Biochemist: The target is a HIRAN domain-containing protein from Pseudomonadota: MNRRSFLSTLTALLGAGGASAATLSLGGQSNTEHRIELLRSPIAGFQYHDGETVWSQLRVADALQLIREADNVHDPRAVRVEWQGHILGYVPRLDNATISYLLDHQQNLQAYITALEESRNPWQRVTFTVHLAT

The starting nanobody, numbered sequentially along its chain, is: QVQLQESGGGLVQAGGSLRLSCAASGNISSSYATGWYRQAPGKERELVAGIPRRGKTYYADSVKGRFTISRDNAKNTVYLQMNSLKPEDTAVYYCAVGDIGFRGDDDDYDYWGQGTQVTVSS

The two are predicted to dock like this:
Amino acid sequence: MNRRSFLSTLTALLGAGGASAATLSLGGQSNTEHRIELLRSPIAGFQYHDGETVWSQLRVADALQLIREADNVHDPRAVRVEWQGHILGYVPRLDNATISYLLDHQQNLQAYITALEESRNPWQRVTFTVHLAT
Amino acid sequence: QVQLQESGGGLVQAGGSLRLSCAASGNISSSYATGWYRQAPGKERELVAGIPRRGKTYYADSVKGRFTISRDNAKNTVYLQMNSLKPEDTAVYYCAVGDIGFRGDDDDYDYWGQGTQVTVSS
């Protein structure tokens, strides 16, 4: 099993005789980030947007953009899912509370495709995940 | 509270046409997503056509160019026009309407009809 770790480590050095300061050097630290998986889900409404048009171009691990639709009068927690400027659908309404909250607080969320399946059922075609990067 | 009743099913020869109607007993506004599903014996229920609140009208590949979904809000009715029918279209057809925020699966639809049988003979 190949695992990538994105943990960042801050090392502080203490000096003798008083107050101490730590200097963070980009060249001296691991480029590891800590990621928390928030959601693993199909894309809601995939059949109603651009997904069928771009289907042959989608690949596993492709990055997805999460766009907050706070002015959506029918779902005030709506989060639109885009691929390269194309609308693929939405984070499911039943699962979007945490994601919409974190986006409203400008947290760094990362989303990407985890599975693609040719299926007659559009809700089974694209599975994606959302992670919080700290 | 919405109750849905389908009508217009029946026996038709291949190449024929049928129009299914879905009358709602409660008010269905333009804010509701609507869809037609079908289920043949021994198969999963599948979405045939849908009108979402946001986005494009959907048609399953097997019915594109032959079937047309529409909605008449003044009559509180959803329609499915089925042309060039094939024996493979034989199924029970269900009307469904659902809340906006629509995920495009069966669990997002709040209200379902009882179903109407469509049988296409060769």
């Amino acid at each position: 099993m190949n695992r990538r770790s994105f943990l960042s480590t801050l090392t502080a050095l203490l000096g003798a005789g008083g107050a101490s300061a730590a200097t963070l050097s980009l060249g001296g630290q691991s480029n590891t980030e800590h990621r928390i998986e928030l959601l693993r889900s199909p894309i809601a409404g995939f059949q109603y947007h651009d997904g069928e048009t771009v289907w042959s171009q989608l690949r596993v691990a492709d990055a997805l953009q999460l766009i907050r639709e706070a002015d959506n009068v029918h779902d005030p927690r709506a989060v639109r899912v885009e691929w390269q400027g194309h609308i693929l659908g939405y984070v499911p309404r039943l699962d979007n509370a945490t994601i919409s909250y974190l986006l409203d607080h400008q947290q760094n969320l990362q989303a990407y495709i985890t599975a693609l399946e040719e299926s007659r059922n559009p809700w089974q075609r694209v599975t994606f995940t959302v992670h919080l990067a700290t | 509270q919405v109750q849905l009743q389908e009508s217009g099913g029946g026996l038709v020869q291949a190449g024929g046409s049928l129009r299914l109607s879905c009358a709602a007993s409660g008010n269905i506004s333009s804010s509701y997503a609507t869809g037609w599903y079908r289920q043949a014996p021994g198969k999963e229920r599948e979405l045939v056509a849908g009108i979402p609140r946001r986005g494009k009208t959907y048609y399953a590949d097997s019915v594109k160019g032959r079937f047309t979904i529409s909605r008449d809000n003044a009559k509180n009715t959803v329609y499915l026009q089925m042309n060039s029918l094939k024996p493979e279209d034989t199924a029970v057809y269900y009307c469904a309407v659902g809340d906006i925020g629509f995920r495009g699966d069966d669990d997002d639809y709040d209200y379902w009809g009882q179903g109407t049988q469509v049988t296409v003979s060769s």

Structural biologist: All structures and binding effects here are computed, and would take experiments to confirm.

Biochemist: What does the first trial do, with phenylalanine in place of Gly104 in the binder's CDR3?

Structural biologist: Predicted binding is reduced. Neither design settles into a reliable position on the target, so contacts offer no explanation. The starting design remains our reference, the best so far.

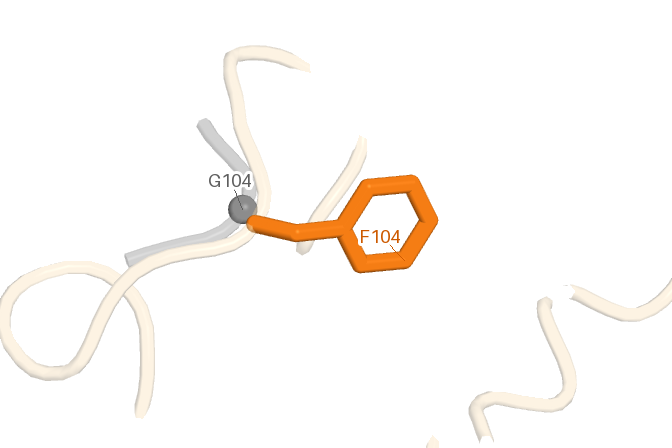
Binder Gly104 to phenylalanine, overlaid, with the old side chain gray and the new orange; target residues are blue in these views, but none is near enough here. Only one of the repeated predictions is pictured each time, with dashes for its possible hydrogen bonds; the text goes by what most predictions agree on, which may be fewer bonds.

Biochemist: How about histidine in place of Arg54 and tyrosine in place of Gly55, in CDR2?

Structural biologist: Predicted affinity is lower. The binder's placement is still uncertain, so I can't tie that to either mutation. We keep neither.

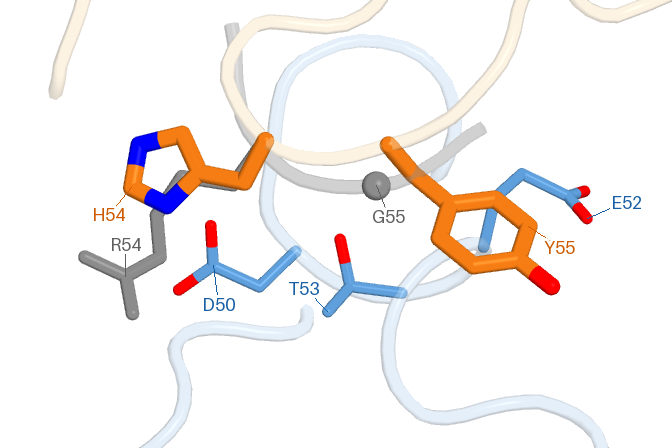
Binder Arg54 to histidine and Gly55 to tyrosine, overlaid near target Asp50, Glu52 and Thr53.

Biochemist: And aspartate in place of Gly55, with valine in place of Phe102 in CDR3?

Structural biologist: That is expected to be a weaker binder. It adds a charge to one loop and removes a ring from another, but there is no dependable model of what either touches.

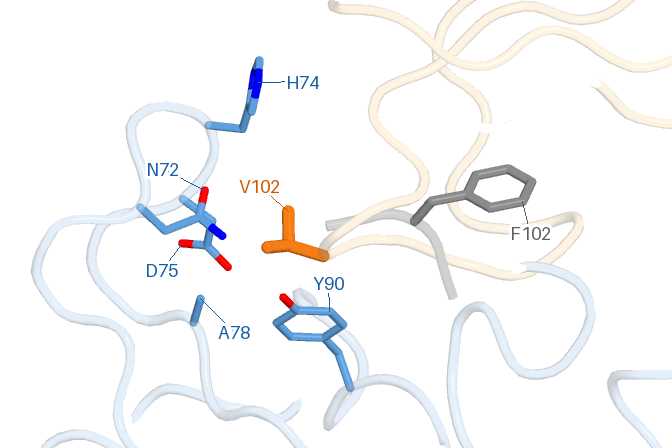
Binder Phe102 to valine, overlaid near target Asn72, His74 and Tyr90.

Biochemist: What about asparagine in place of Asp99 and serine in place of Arg103?

Structural biologist: Predicted binding is reduced. Two charged CDR3 side chains become neutral, and the binding arrangement stays unresolved. Both charges remain in the reference.

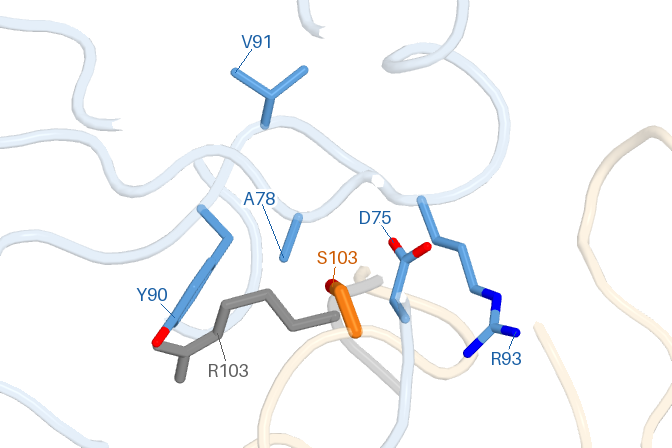
Binder Arg103 to serine, overlaid near target Asp75, Tyr90 and Arg93.

Biochemist: Suppose CDR2 has isoleucine in place of Pro52 and proline in place of Lys56.

Structural biologist: Predicted affinity falls. Moving a proline changes where a loop is stiff, but without a trustworthy complex the cause is unclear. The reference stands.

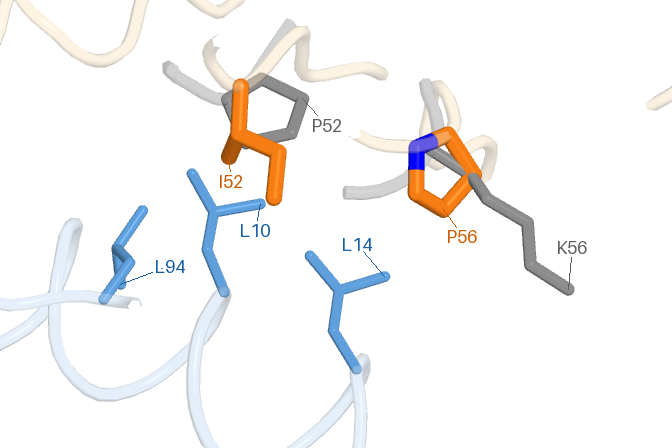
Binder Pro52 to isoleucine and Lys56 to proline, overlaid near target Leu10, Leu14 and Leu94.

Biochemist: What happens with glutamate in place of Arg54?

Structural biologist: This is expected to be a much stronger binder, and it becomes the reference. The nanobody now takes up a defined position, with Glu54 just grazing His74 in a target loop. So light a contact hardly explains the gain. Reversing the charge may ease the approach to a region that includes the target's Arg93, but that is an inference.

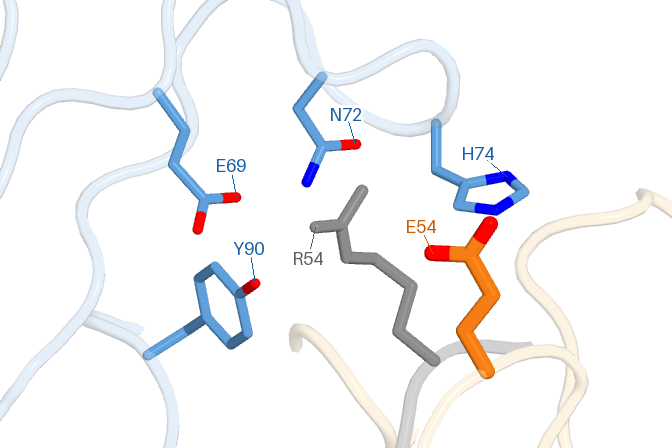
Binder Arg54 to glutamate, with target Glu69, Asn72, His74 and Tyr90.

Biochemist: Next, phenylalanine in place of Tyr58 in CDR2, and leucine in place of Gly104?

Structural biologist: Predicted binding is reduced, so both are dropped. Phe58 rests against the target's Gln47, Tyr48 and Pro122, as the tyrosine does. Where glycine only brushes the target's Pro42, Leu104 lies against Pro42 and Pro92, and the binder's Ile100 gains contact with target Arg93. Added contact doesn't explain a loss; the missing hydroxyl or a less flexible CDR3 could be responsible.

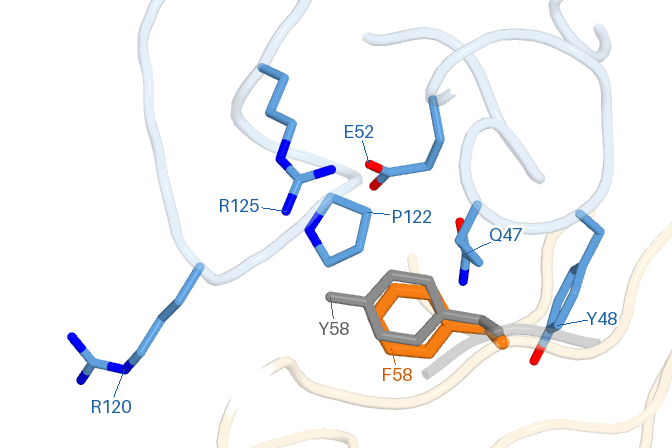
Binder Tyr58 to phenylalanine, with target Gln47, Tyr48, Glu52 and Pro122.

Biochemist: What of leucine in place of Arg53, aspartate in place of Glu54 and phenylalanine in place of Gly101?

Structural biologist: Predicted affinity is far lower, and the binder no longer has a clear placement. In the reference, Arg53 leans on the target's His74, Glu54 skims it, and Gly101 lightly meets target Ala44. Changing both CDR2 neighbours of His74 may be costly, but the three mutations can't be separated.

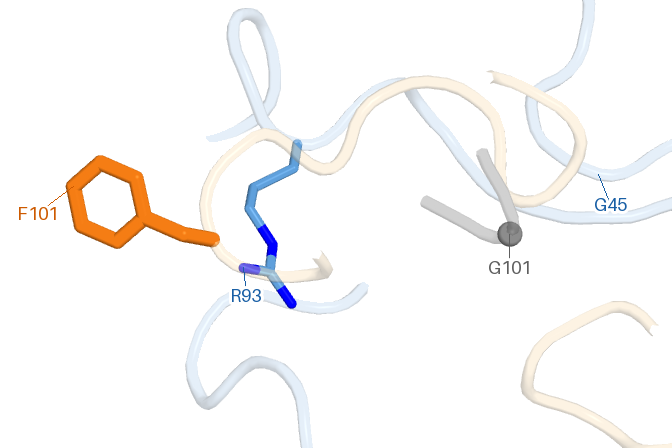
Binder Gly101 to phenylalanine, overlaid near target Gly45 and Arg93.

Biochemist: How does phenylalanine in place of Gly104 fare now that Glu54 is present?

Structural biologist: It is expected to be a far weaker binder. Gly104 sits at the edge of the target's Pro42, and with phenylalanine the whole arrangement becomes uncertain. In this version of CDR3, the loop may need glycine's flexibility or lack room for a ring. Glycine stays.

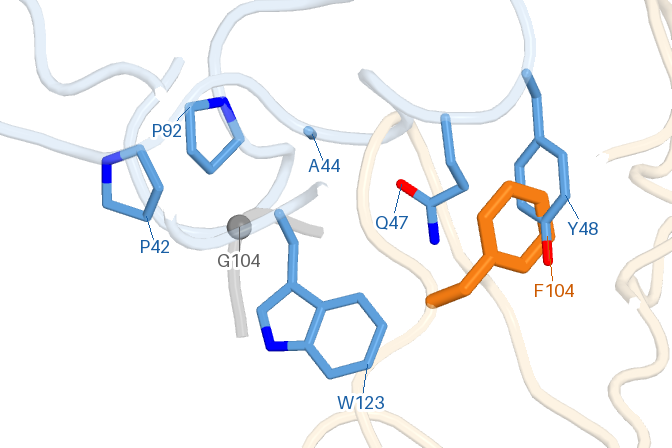
Binder Gly104 to phenylalanine, overlaid near target Pro42, Pro92 and Trp123.

Biochemist: And in CDR1, phenylalanine in place of Ser31?

Structural biologist: Predicted binding is reduced. The serine brushes the target's His74, whereas the ring finds no lasting partner. Elsewhere, binder Tyr32 gains contact with target Tyr90 and binder Asp110 forms a salt bridge with target Arg93, but framework Leu47 loses the target's Trp123. The trade appears unfavorable, and serine stays.

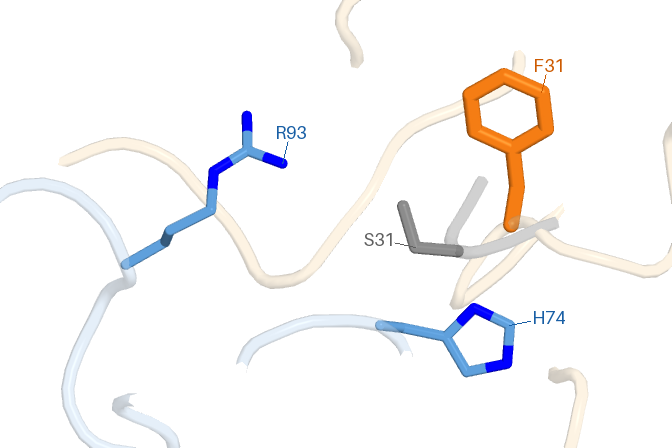
Binder Ser31 to phenylalanine, with target His74 and Arg93.

Biochemist: What does tyrosine in place of Gly101 do?

Structural biologist: Predicted affinity is much higher, making this the new reference. The glycine offers only a glancing contact with target Ala44. With tyrosine the binder shifts, and Tyr101 nestles against the target's His74, Tyr90 and Arg93, hydrogen-bonds to Asn72, and makes a backbone-to-backbone hydrogen bond with Arg93. The binder's Phe102 also comes to rest on Arg93. Tyrosine plausibly suits this spot because it offers a broad ring to flat side chains and a hydroxyl to a polar one.

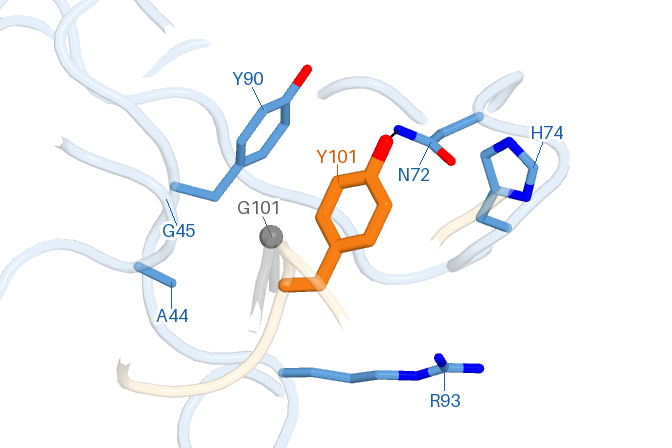
Binder Gly101 to tyrosine, with target Asn72, His74, Tyr90 and Arg93.

Biochemist: How about lysine in place of Ser30, in CDR1?

Structural biologist: Predicted binding is essentially unchanged. Either residue only skims the target's His74, so the extra length and charge seem to find no use. The reference keeps serine.

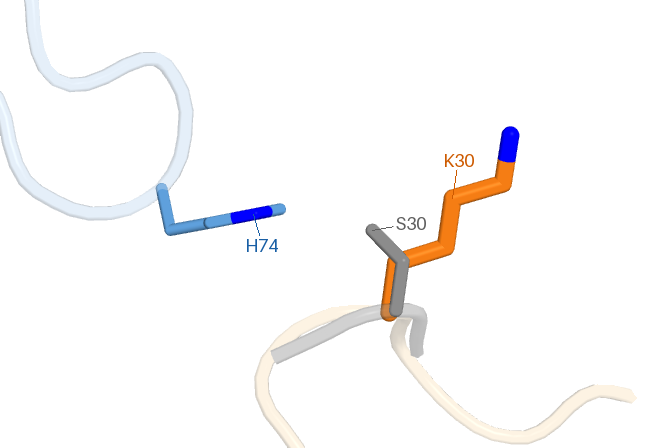
Binder Ser30 to lysine, with target His74.

Biochemist: And histidine in place of Asp107, in CDR3?

Structural biologist: That is expected to be a weaker binder. Asp107 hydrogen-bonds through its backbone to the backbone of the target's Asn2 and Arg3, while histidine holds no persistent contact. Binder Arg53 gains a hydrogen bond and packing with target His74, and Tyr101 reaches target Ala44. However, Tyr101 loses its bond to target Asn72, Ile100 its backbone bond to target Gly45, and Ser31 its contact with His74. The mutation seems to unsettle the wider interface, and we leave it behind.

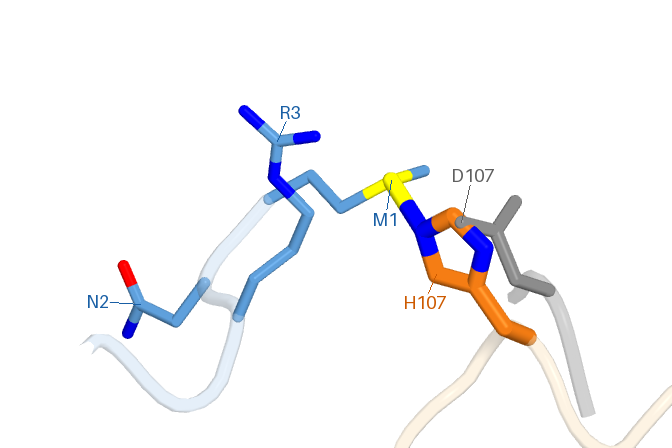
Binder Asp107 to histidine, with target Met1, Asn2 and Arg3.

Biochemist: What about arginine in place of Phe102 and proline in place of Asp110?

Structural biologist: Predicted binding is improved, and both enter the reference. Phe102 lies against the target's Arg4, Arg93 and Leu94; arginine keeps the latter two, probably helped by its long hydrocarbon stem. Position 110 has no regular partner before or after, though proline could stiffen CDR3. Framework Leu47 also gains contact with target Pro122. Neither mutation can take the credit alone.

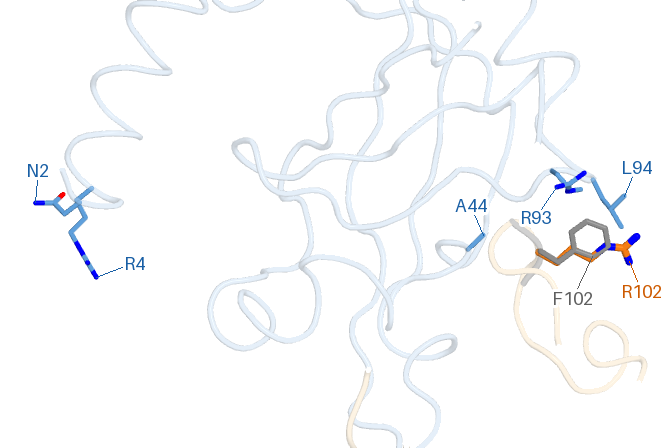
Binder Phe102 to arginine, with target Arg4, Arg93 and Leu94.

Biochemist: Suppose we have lysine in place of Pro52, glycine in place of Arg103 and leucine in place of Asp105.

Structural biologist: Predicted affinity drops sharply, and the model no longer places the binder reliably. In the reference, Pro52 sits against the target's Tyr48, and Asp105 grazes target Trp123. Arg103 lies along the target's Pro42 and Pro92 and forms a salt bridge with its Asp95. Glycine can do neither job, which is a plausible cause, though the other mutations may contribute. All three are discarded.

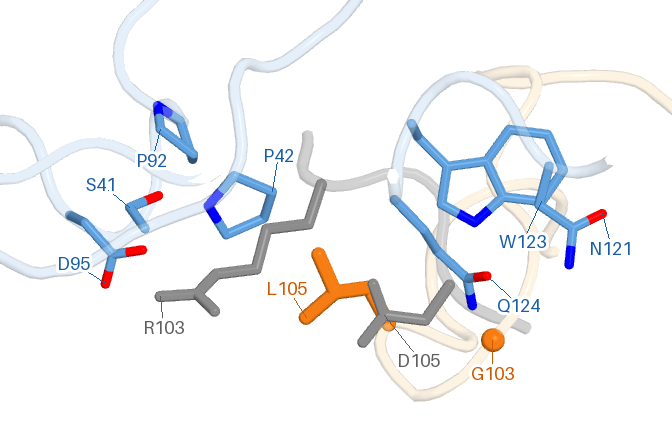
Binder Arg103 to glycine and Asp105 to leucine, overlaid near target Pro42, Pro92, Asp95 and Trp123.

Biochemist: What happens with threonine in place of Tyr58?

Structural biologist: It is expected to be a much weaker binder. Tyrosine spans the target's Gln47, Tyr48, Glu52 and Pro122. Threonine keeps the first two and hydrogen-bonds to the backbone of Gln47, but falls short of the others. Binder Leu47 and Gly104 also lose their hold on target Trp123, and Tyr101 its packing against target Asn72. A new hydrogen bond apparently can't replace the ring's reach, so tyrosine stays.

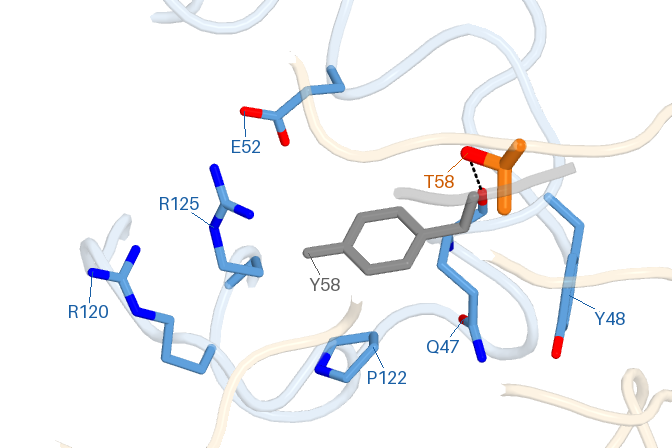
Binder Tyr58 to threonine, with target Gln47, Tyr48, Glu52 and Pro122.

Biochemist: How about phenylalanine in place of Gly104, together with glutamate in place of Asp108?

Structural biologist: Predicted affinity is about the same, and the reference stands. Gly104's backbone hydrogen bond to the target's Trp123 gives way to ring contact with that residue, perhaps an even exchange. Neither acid at 108 engages the target consistently. Phe104 now appears tolerated, possibly because the surrounding loop has changed since the earlier trials.

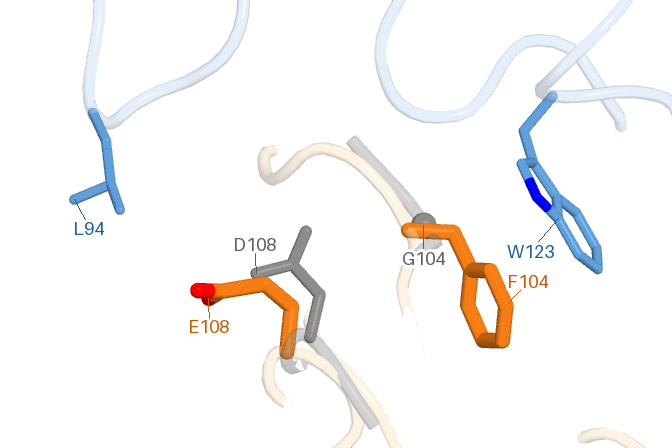
Binder Gly104 to phenylalanine and Asp108 to glutamate, with target Leu94 and Trp123.

Biochemist: And phenylalanine in place of Gly104, phenylalanine in place of Asp106 and glutamine in place of Tyr109?

Structural biologist: Predicted binding is improved, and all three are carried forward. Phe104 again trades the backbone bond for contact with the target's Trp123, and Phe106 joins it there, where aspartate has no stable partner. Gln109 gives up tyrosine's faint contact with target Gln47. In the framework, Lys64 gains a salt bridge with target Glu52, while Leu47 loses target Pro122. Surrounding the tryptophan with rings is an attractive explanation, but no variant isolates Phe106 or Gln109.

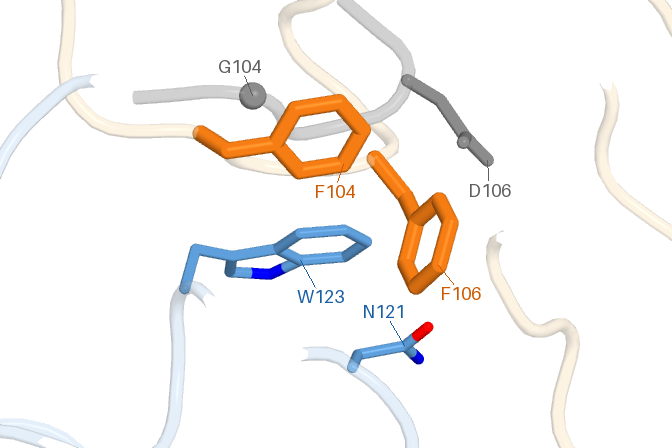
Binder Gly104 and Asp106 to phenylalanine, with target Asn121 and Trp123.

Biochemist: Which design comes out best overall?

Structural biologist: That one, with a confidently modelled interface and far higher predicted affinity than the start. It carries Glu54, Tyr101, Arg102, Phe104, Phe106, Gln109 and Pro110: QVQLQESGGGLVQAGGSLRLSCAASGNISSSYATGWYRQAPGKERELVAGIPREGKTYYADSVKGRFTISRDNAKNTVYLQMNSLKPEDTAVYYCAVGDIYRRFDFDDQPYWGQGTQVTVSS

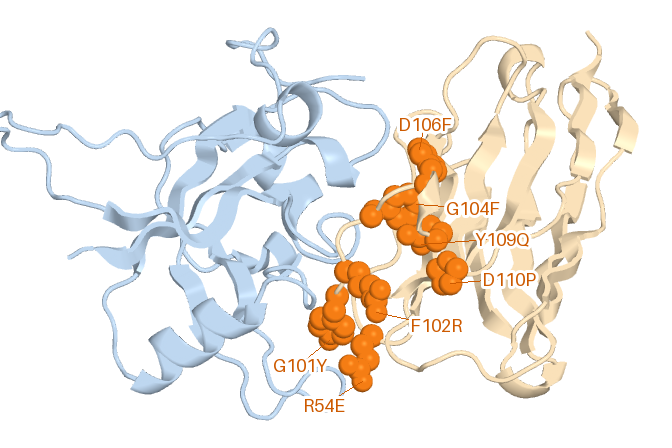
The final complex, with the target pale blue, the binder pale orange and side chains that differ from the start as orange spheres.

Biochemist: So what does this target want from a binder?

Structural biologist: The predictions favor aromatic side chains on three patches. The binder's Tyr101 fits among the target's Asn72, His74, Tyr90 and Arg93. Its Tyr58 bridges target Tyr48 and Pro122, with Pro52 and Ile100 also against Tyr48. Around the target's Trp123 gather binder Phe104 and Phe106, alongside framework Tyr37 and Leu47.

Polar partners surround these patches. Glutamate is favored over arginine at binder position 54, and in the final model it hydrogen-bonds to target His74. Binder Asp99 pairs with target Arg93, while Lys56 and Lys64 pair with target Asp50 and Glu52. Long arginines at binder positions 102 and 103 lie over the target's Leu94 and its Pro42 and Pro92, respectively, although their individual contributions are untested.

The predictions argue against shrinking the binder's Tyr58, a bulky ring at 31 and histidine at 107, and more tentatively against stripping Arg53 or Arg103. Bulk at 104 depends on context: it is disfavored in the earlier designs and accommodated in those where it lies against the target's Trp123.